# Mutating a minibinder against a SPOR domain-containing protein

Target, a SPOR domain-containing protein: MPAATKVAAENTKTKPAAKNAKTKLADADEPKSKGKKKKNPKATYAIQVGAFKDKSLASDWVKKMQSRFGEHLTDSTTQIAKNDNGWYRTRFATLTKEQAAAACKSISAKHLDCMVIKPEA

Starting binder: MSEVERILKEIIDEFFEELKNGELYDLLTEGKLRPGRRDLSEYSIEDLMDVGLRLARRRIRERFPNDPAAMAELERLFRNIFLSAYFDRVIDRR

All structures and changes in binding here come from computation, not measurement.

## Round 1: R to V at position 38, D to P at 39, E to Q at 42

These mutations are predicted to render the binder far less sticky toward the target, and no reliable bound arrangement emerges. All three sit in a binder loop, where only E42 reaches the target, grazing M1. Contacts do not explain the loss, though a change in loop shape might.

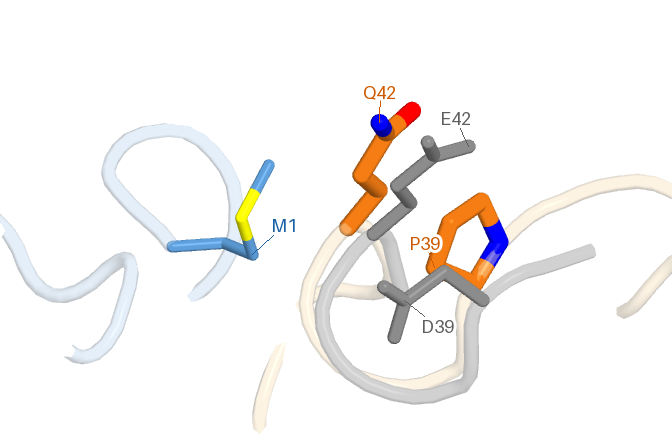
Binder mutations at 39 and 42 near target M1, overlaid on the earlier pose, with old side chains gray, new ones orange and target residues blue. Here and below, any dashes link polar atoms that lie close in one sampled model; the text follows the consensus of the predictions, so the two can differ.

## Round 2: E to Q at position 42, S to D at 84, R to A at 93

This variant is modelled to associate less readily than the current lead, still the starting design. On binder helix 4, D84 turns a hydrogen bond with target K64 into a salt bridge, while Q42 and A93 give up faint contacts with target M1 and H111. The binder shifts and gains contacts elsewhere, including a salt bridge from its D88 to target R68, but these apparently do not compensate.

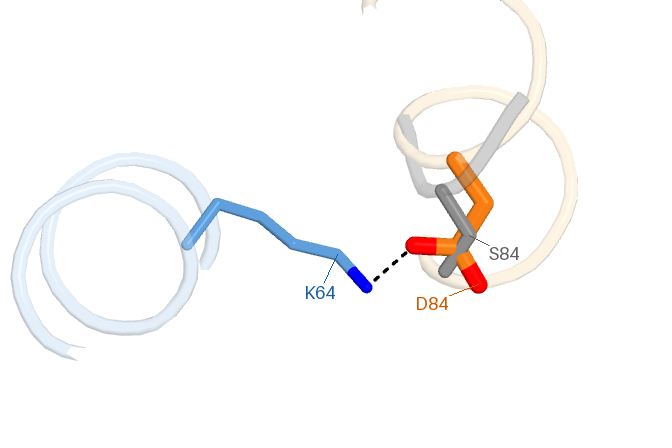
S to D at binder position 84, beside target K64.

## Round 3: E to D at position 42, I to N at 45, R to Y at 79

The predicted result is a large loss of binding, with no dependable pose. In the current lead, I45 on helix 3 rests against target W61, and R79 on helix 4 lies along target S56 and L57 while pairing with D60. Polar asparagine probably suits the tryptophan ring poorly, and tyrosine cannot keep the salt bridge. The three effects cannot be separated.

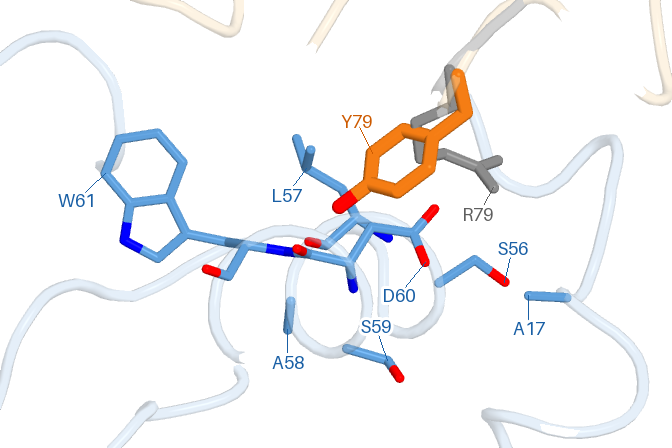
R to Y at binder position 79, overlaid on the earlier pose near target S56, L57 and D60.

## Round 4: E to A at position 42, Y to E at 43, R to K at 79

Swapping these in is expected to leave a much weaker binder, which the prediction cannot place with confidence. Binder loop residues E42 and Y43 only brush target M1. Lysine keeps the positive charge facing target D60 but lacks arginine's broad, flat tip. That difference may matter, as may losing an aromatic ring from the loop.

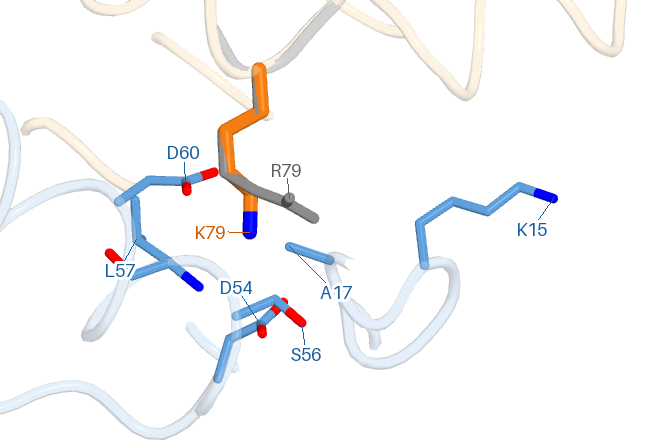
R to K at binder position 79, overlaid on the earlier pose near target S56, L57 and D60.

## Round 5: E to Q at position 42, E to Q at 46, F to L at 87

Together these are predicted to make the binder stickier, and the variant becomes the current lead. On helix 4, L87 keeps the phenylalanine's contacts with target W61, K64, M65 and R68, and adds L112. Binder V90 now meets target H111 and L112, and D88 replaces D92 as the salt-bridge partner of target R68.

The smaller leucine may let the helix settle better, although no mutation is tested alone. Meanwhile, binder Q46 only skims target D54 and L57, where glutamate lay against F52 and L57, and Q42 makes no lasting contact.

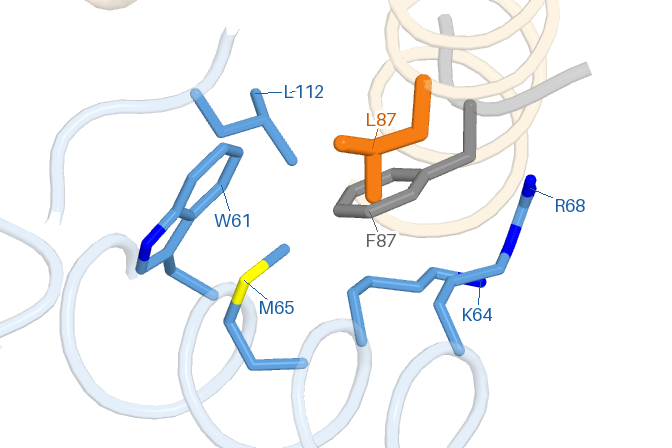
F to L at binder position 87, among target W61, K64, M65, R68 and L112.

## Round 6: Q to D at position 46, L to F at 87

In the model, this variant associates far less readily than the current lead and finds no trustworthy pose. Aspartate puts a short, negative side chain on helix 3 near target D54, which may repel it. Phenylalanine restores bulk beside target W61, but the starting design docks with F87, so that ring alone is an unlikely explanation.

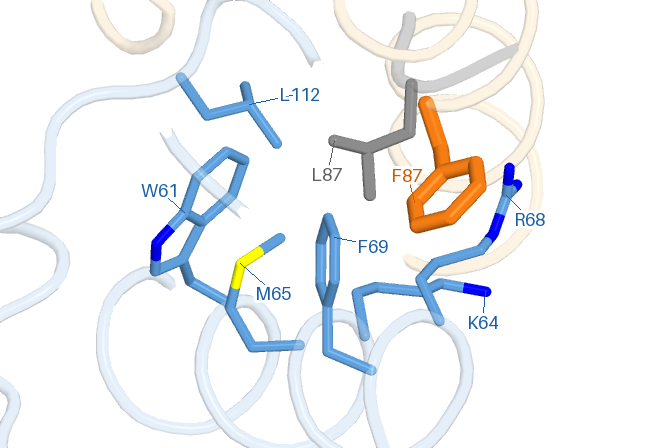
L to F at binder position 87, overlaid on the earlier pose near target W61, K64, R68 and L112.

## Round 7: A to V at position 70, L to F at 87, I to P at 91

Predicted binding shows a large loss, and the pose is uncertain. All three lie on binder helix 4, where A70 has no stable target contact and I91 leans on target R68 and K110. Proline lacks the backbone hydrogen a helix needs and could distort this end, though F87 or V70 may contribute.

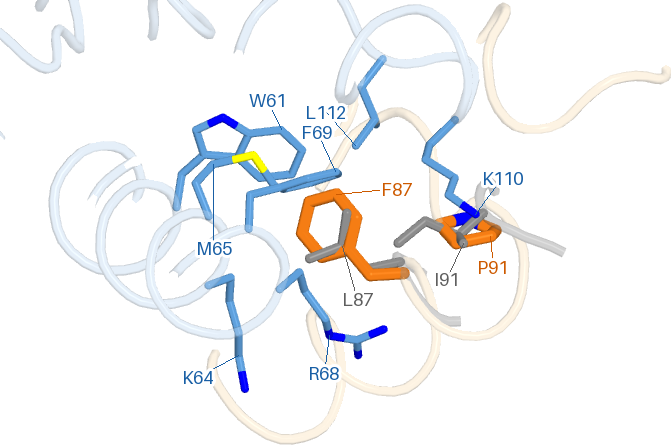
Binder mutations at 87 and 91, overlaid on the earlier pose near target W61, R68, K110 and L112.

## Round 8: I to L at position 45, I to M at 91, R to A at 93

These substitutions should leave an about equally good binder, by prediction, and are not kept. Binder L45 covers target F52 and W61 as isoleucine does. The longer, flexible M91 adds target F69 and L112 to its contacts with R68 and K110, while A93, in the binder's tail, loses a hydrogen bond to target H111. The gain and loss may cancel.

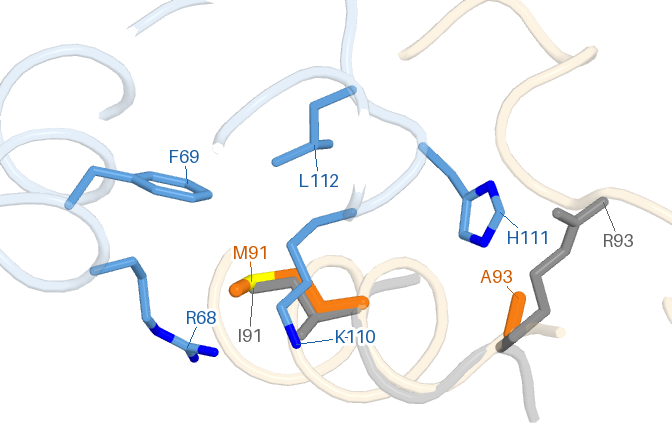
Binder mutations at 91 and 93, near target R68, F69, K110, H111 and L112.

## Round 9: D to P at position 39, I to L at 45, I to M at 91

This set renders the binder stickier in the prediction and becomes the current lead. Binder L45 and M91 make the same contacts as in round 8, and Q46 now lies against target K53 and W87. The difference from that round is having P39 and retaining R93, which still touches target H111 but loses its hydrogen bond. P39 makes no lasting target contact, so any benefit is presumably indirect, perhaps through a stiffer loop.

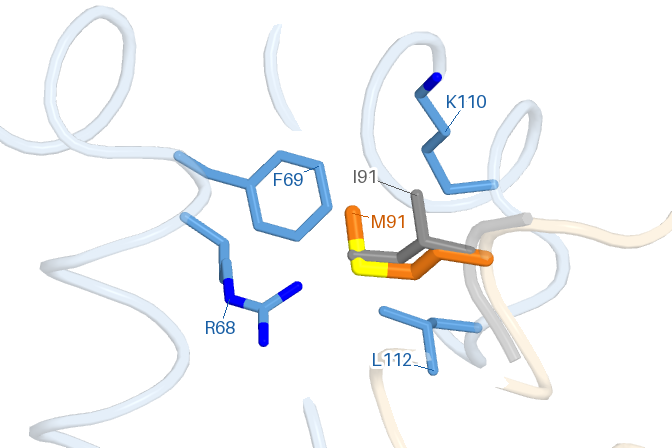
I to M at binder position 91, among target R68, F69, K110 and L112.

## Round 10: L to M at position 45, D to S at 47, R to H at 93

The variant is computed to associate less readily than the current lead. Binder M45 still covers target F52 and W61, position 47 stays out of contact, and H93 only grazes target H111. Despite new polar contacts on helix 4, binder Q46 loses its hold on target K53 and W87, including a hydrogen bond to the K53 backbone. Loosening helix 3 may be the cost.

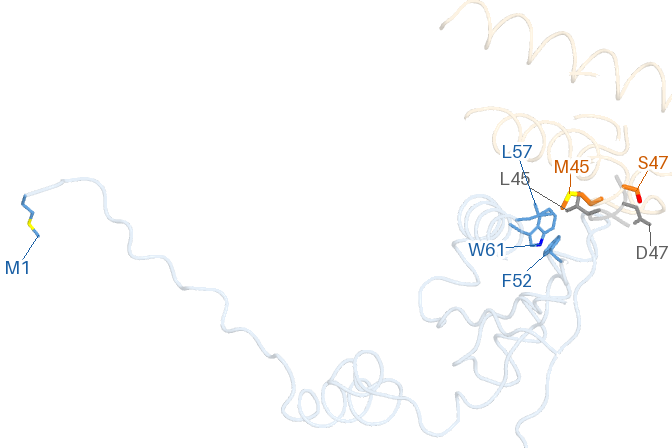
Binder mutations at 45 and 47, with target F52, L57 and W61.

## Round 11: L to P at position 27, M to E at 91, R to Q at 94

The outcome is a predicted loss of binding relative to the current lead. Binder E91 keeps only target K110, giving up R68, F69 and L112. A carboxylate probably fits this partly hydrophobic patch poorly, despite the positive charges nearby. Binder positions 27 and 94 have no persistent target contact, but P27 could disturb helix 2.

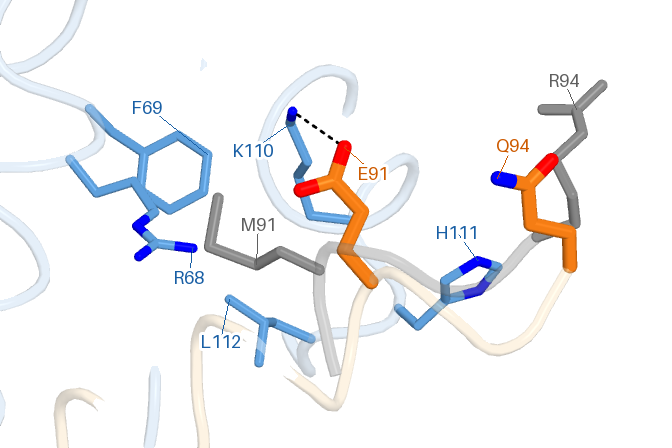
Binder mutations at 91 and 94, near target R68, F69, K110 and L112.

## Round 12: I to F at position 7, M to A at 49

Swapping in this pair gives a stronger predicted binder, which becomes the current lead. Position 7, on helix 1, stays off the interface. On helix 3, A49 only brushes target L57, where methionine sat firmly, yet binder Q46 gains contact with target F52. Less bulk may let helix 3 seat better, or F7 may adjust the binder's core; the contacts cannot decide.

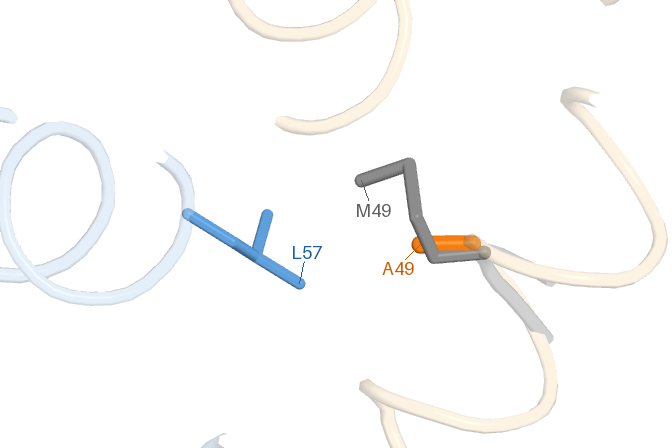
M to A at binder position 49, beside target L57.

## Round 13: S to D at position 84, R to A at 93

These mutations leave the modelled binder about as sticky as before and are not kept. Binder D84 trades a hydrogen bond for salt bridges with target K64 and R68, while A93 largely lets go of target H111. Binder Q46 loses target F52, and D50 loses its salt bridge with target K53. As in round 2, the added charge pairing brings no net gain.

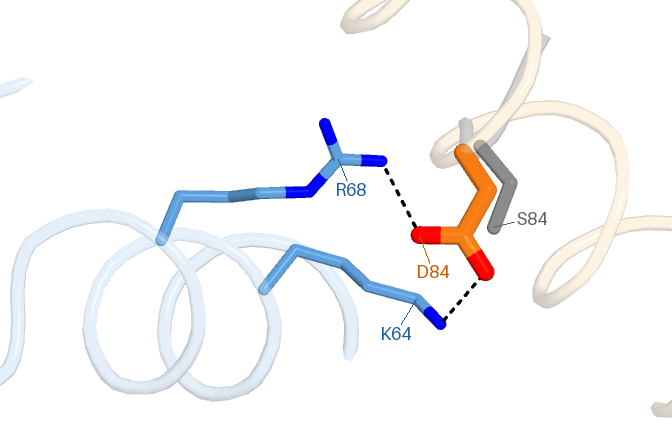
S to D at binder position 84, with target K64 and R68.

## Round 14: Q to W at position 46, R to N at 79, M to Q at 91

This variant is predicted to associate about as readily as the current lead, which stays. Binder W46 spreads across target F52, K53, D54, L57 and W87 but forfeits the backbone hydrogen bond. N79 replaces the salt bridge with hydrogen bonds to target S56 and D60, and Q91 only skims target R68 and K110. The broad tryptophan surface may offset these losses and the salt bridges lost from binder D50 and D88.

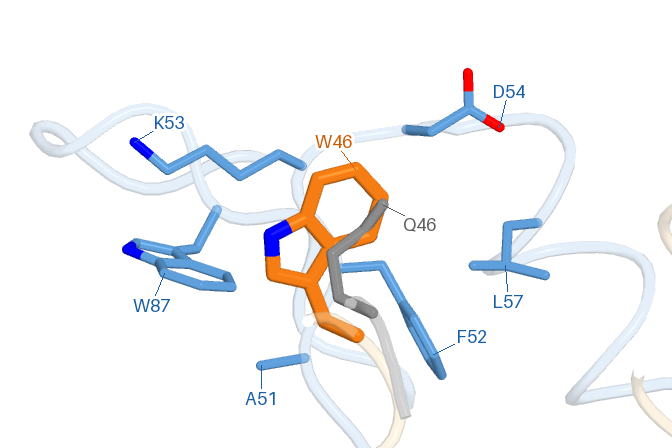
Q to W at binder position 46, among target F52, K53, D54, L57 and W87.

## Round 15: L to S at position 45, D to S at 88

Computed binding falls far below the current lead, with no credible pose. Serine is too small and polar to cover target F52 and W61 as binder L45 does, and at 88 it removes the salt bridge to target R68. Round 14 tolerates losing that bridge, which points tentatively to position 45.

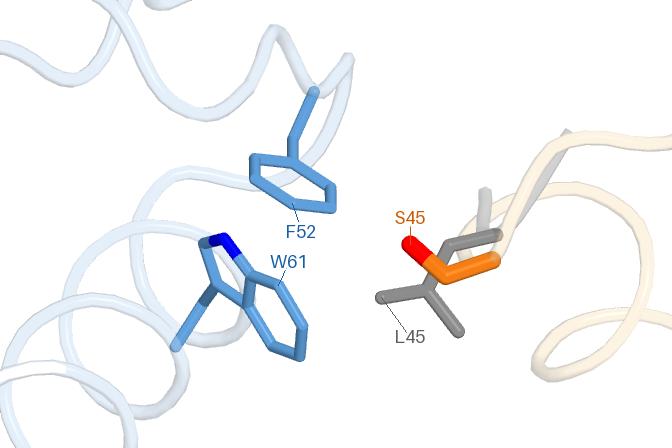
L to S at binder position 45, overlaid on the earlier pose near target F52 and W61.

## Round 16: L to M at position 45, N to T at 80, S to A at 84

These changes are expected to leave a far weaker binder, and no reliable complex emerges. In the current lead, N80 and S84 both hydrogen-bond to target K64. Alanine cannot do so, and threonine may be too short. Since M45 retains its contacts in round 10, the changes facing K64 are the likelier cause.

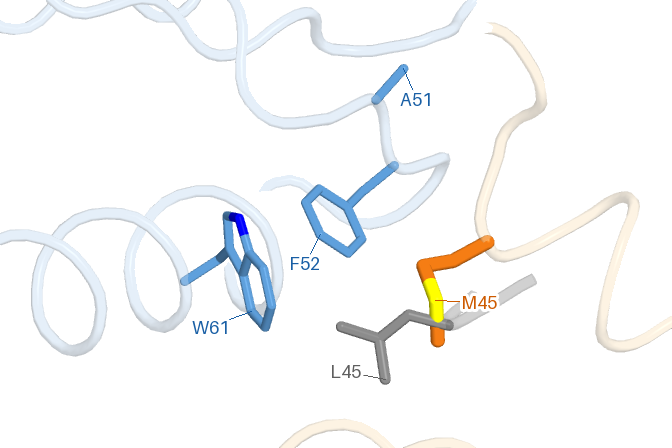
L to M at binder position 45, with target F52 and W61.

## Round 17: S to T at position 41, R to A at 93

The pair renders the binder neither clearly more nor less sticky in the model, and is not kept. In the binder loop, T41 touches target H111 as serine does, while A93 and V90 lose contact with it. This edge of the interface appears forgiving.

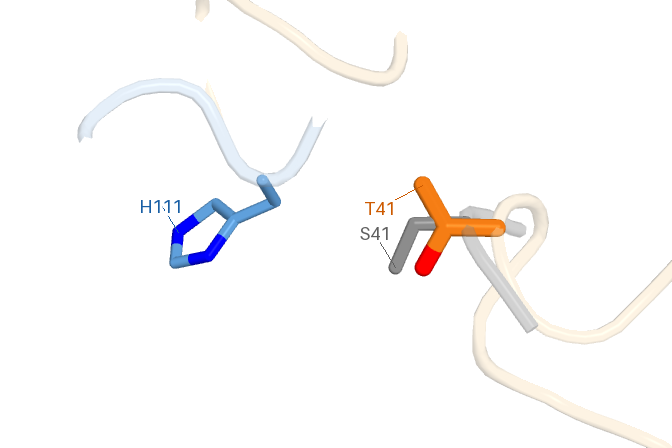
S to T at binder position 41, beside target H111.

## Round 18: Q to V at position 46, R to L at 79, M to Q at 91

This variant is predicted to associate far less readily than the current lead, and its pose shifts. Binder V46 keeps only target F52, L79 loses its hold on target S56, L57 and D60, and Q91 retains only target K110. Q91 also appears in round 14 without a net loss, which suggests that valine's short reach and leucine's inability to hydrogen-bond matter here.

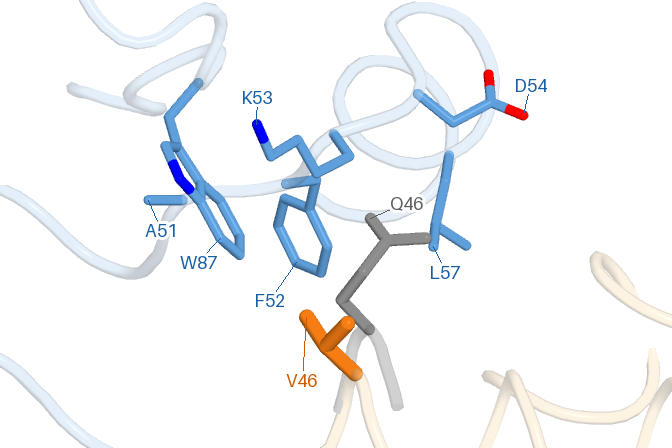
Q to V at binder position 46, near target F52, K53 and W87.

## The overall best design

The round 12 design is the best, carrying the mutations from rounds 5, 9 and 12. It is predicted to bind far better than the start, with a confidently modelled interface.

Final binder: MSEVERFLKEIIDEFFEELKNGELYDLLTEGKLRPGRRPLSQYSLQDLADVGLRLARRRIRERFPNDPAAMAELERLFRNIFLSAYLDRVMDRR

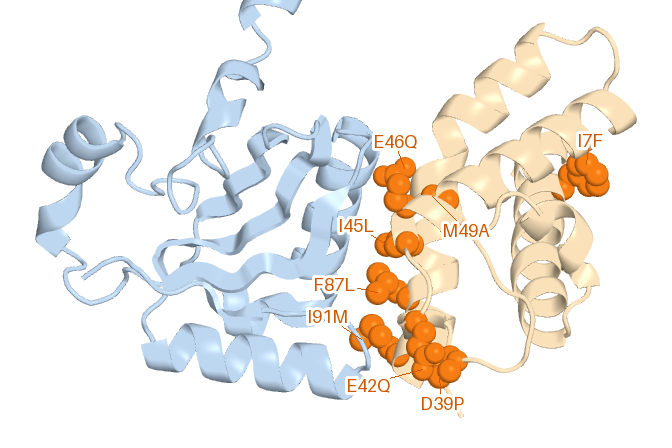
The final complex, with the target pale blue, the binder pale orange and side chains that differ from the start as orange spheres.

## What this target wants from a binder

The predictions favor hydrophobic cover around target W61, supplied by binder L45, L83, Y86 and L87, with L45 also covering target F52. Binder V90 and a long, nonpolar M91 extend that cover toward target L112 and F69.

Around this core, they favor a long, neutral side chain at binder position 46, glutamine or possibly tryptophan, reaching target F52, K53 and W87. Position 79 suits a hydrogen-bond donor to target D60, such as arginine or asparagine. Binder N80 and S84 hold target K64, while D50 and D88 pair with target K53 and R68, though these two bridges seem expendable. Alanine is tolerated at binder positions 49 and 93.

Because the mutations come in groups, the cautions are inferences. The predictions disfavor small polar residues at binder position 45, short side chains at 46, leucine, tyrosine or lysine at 79, glutamate at 91, proline within helices, and stripping away the partners of target K64.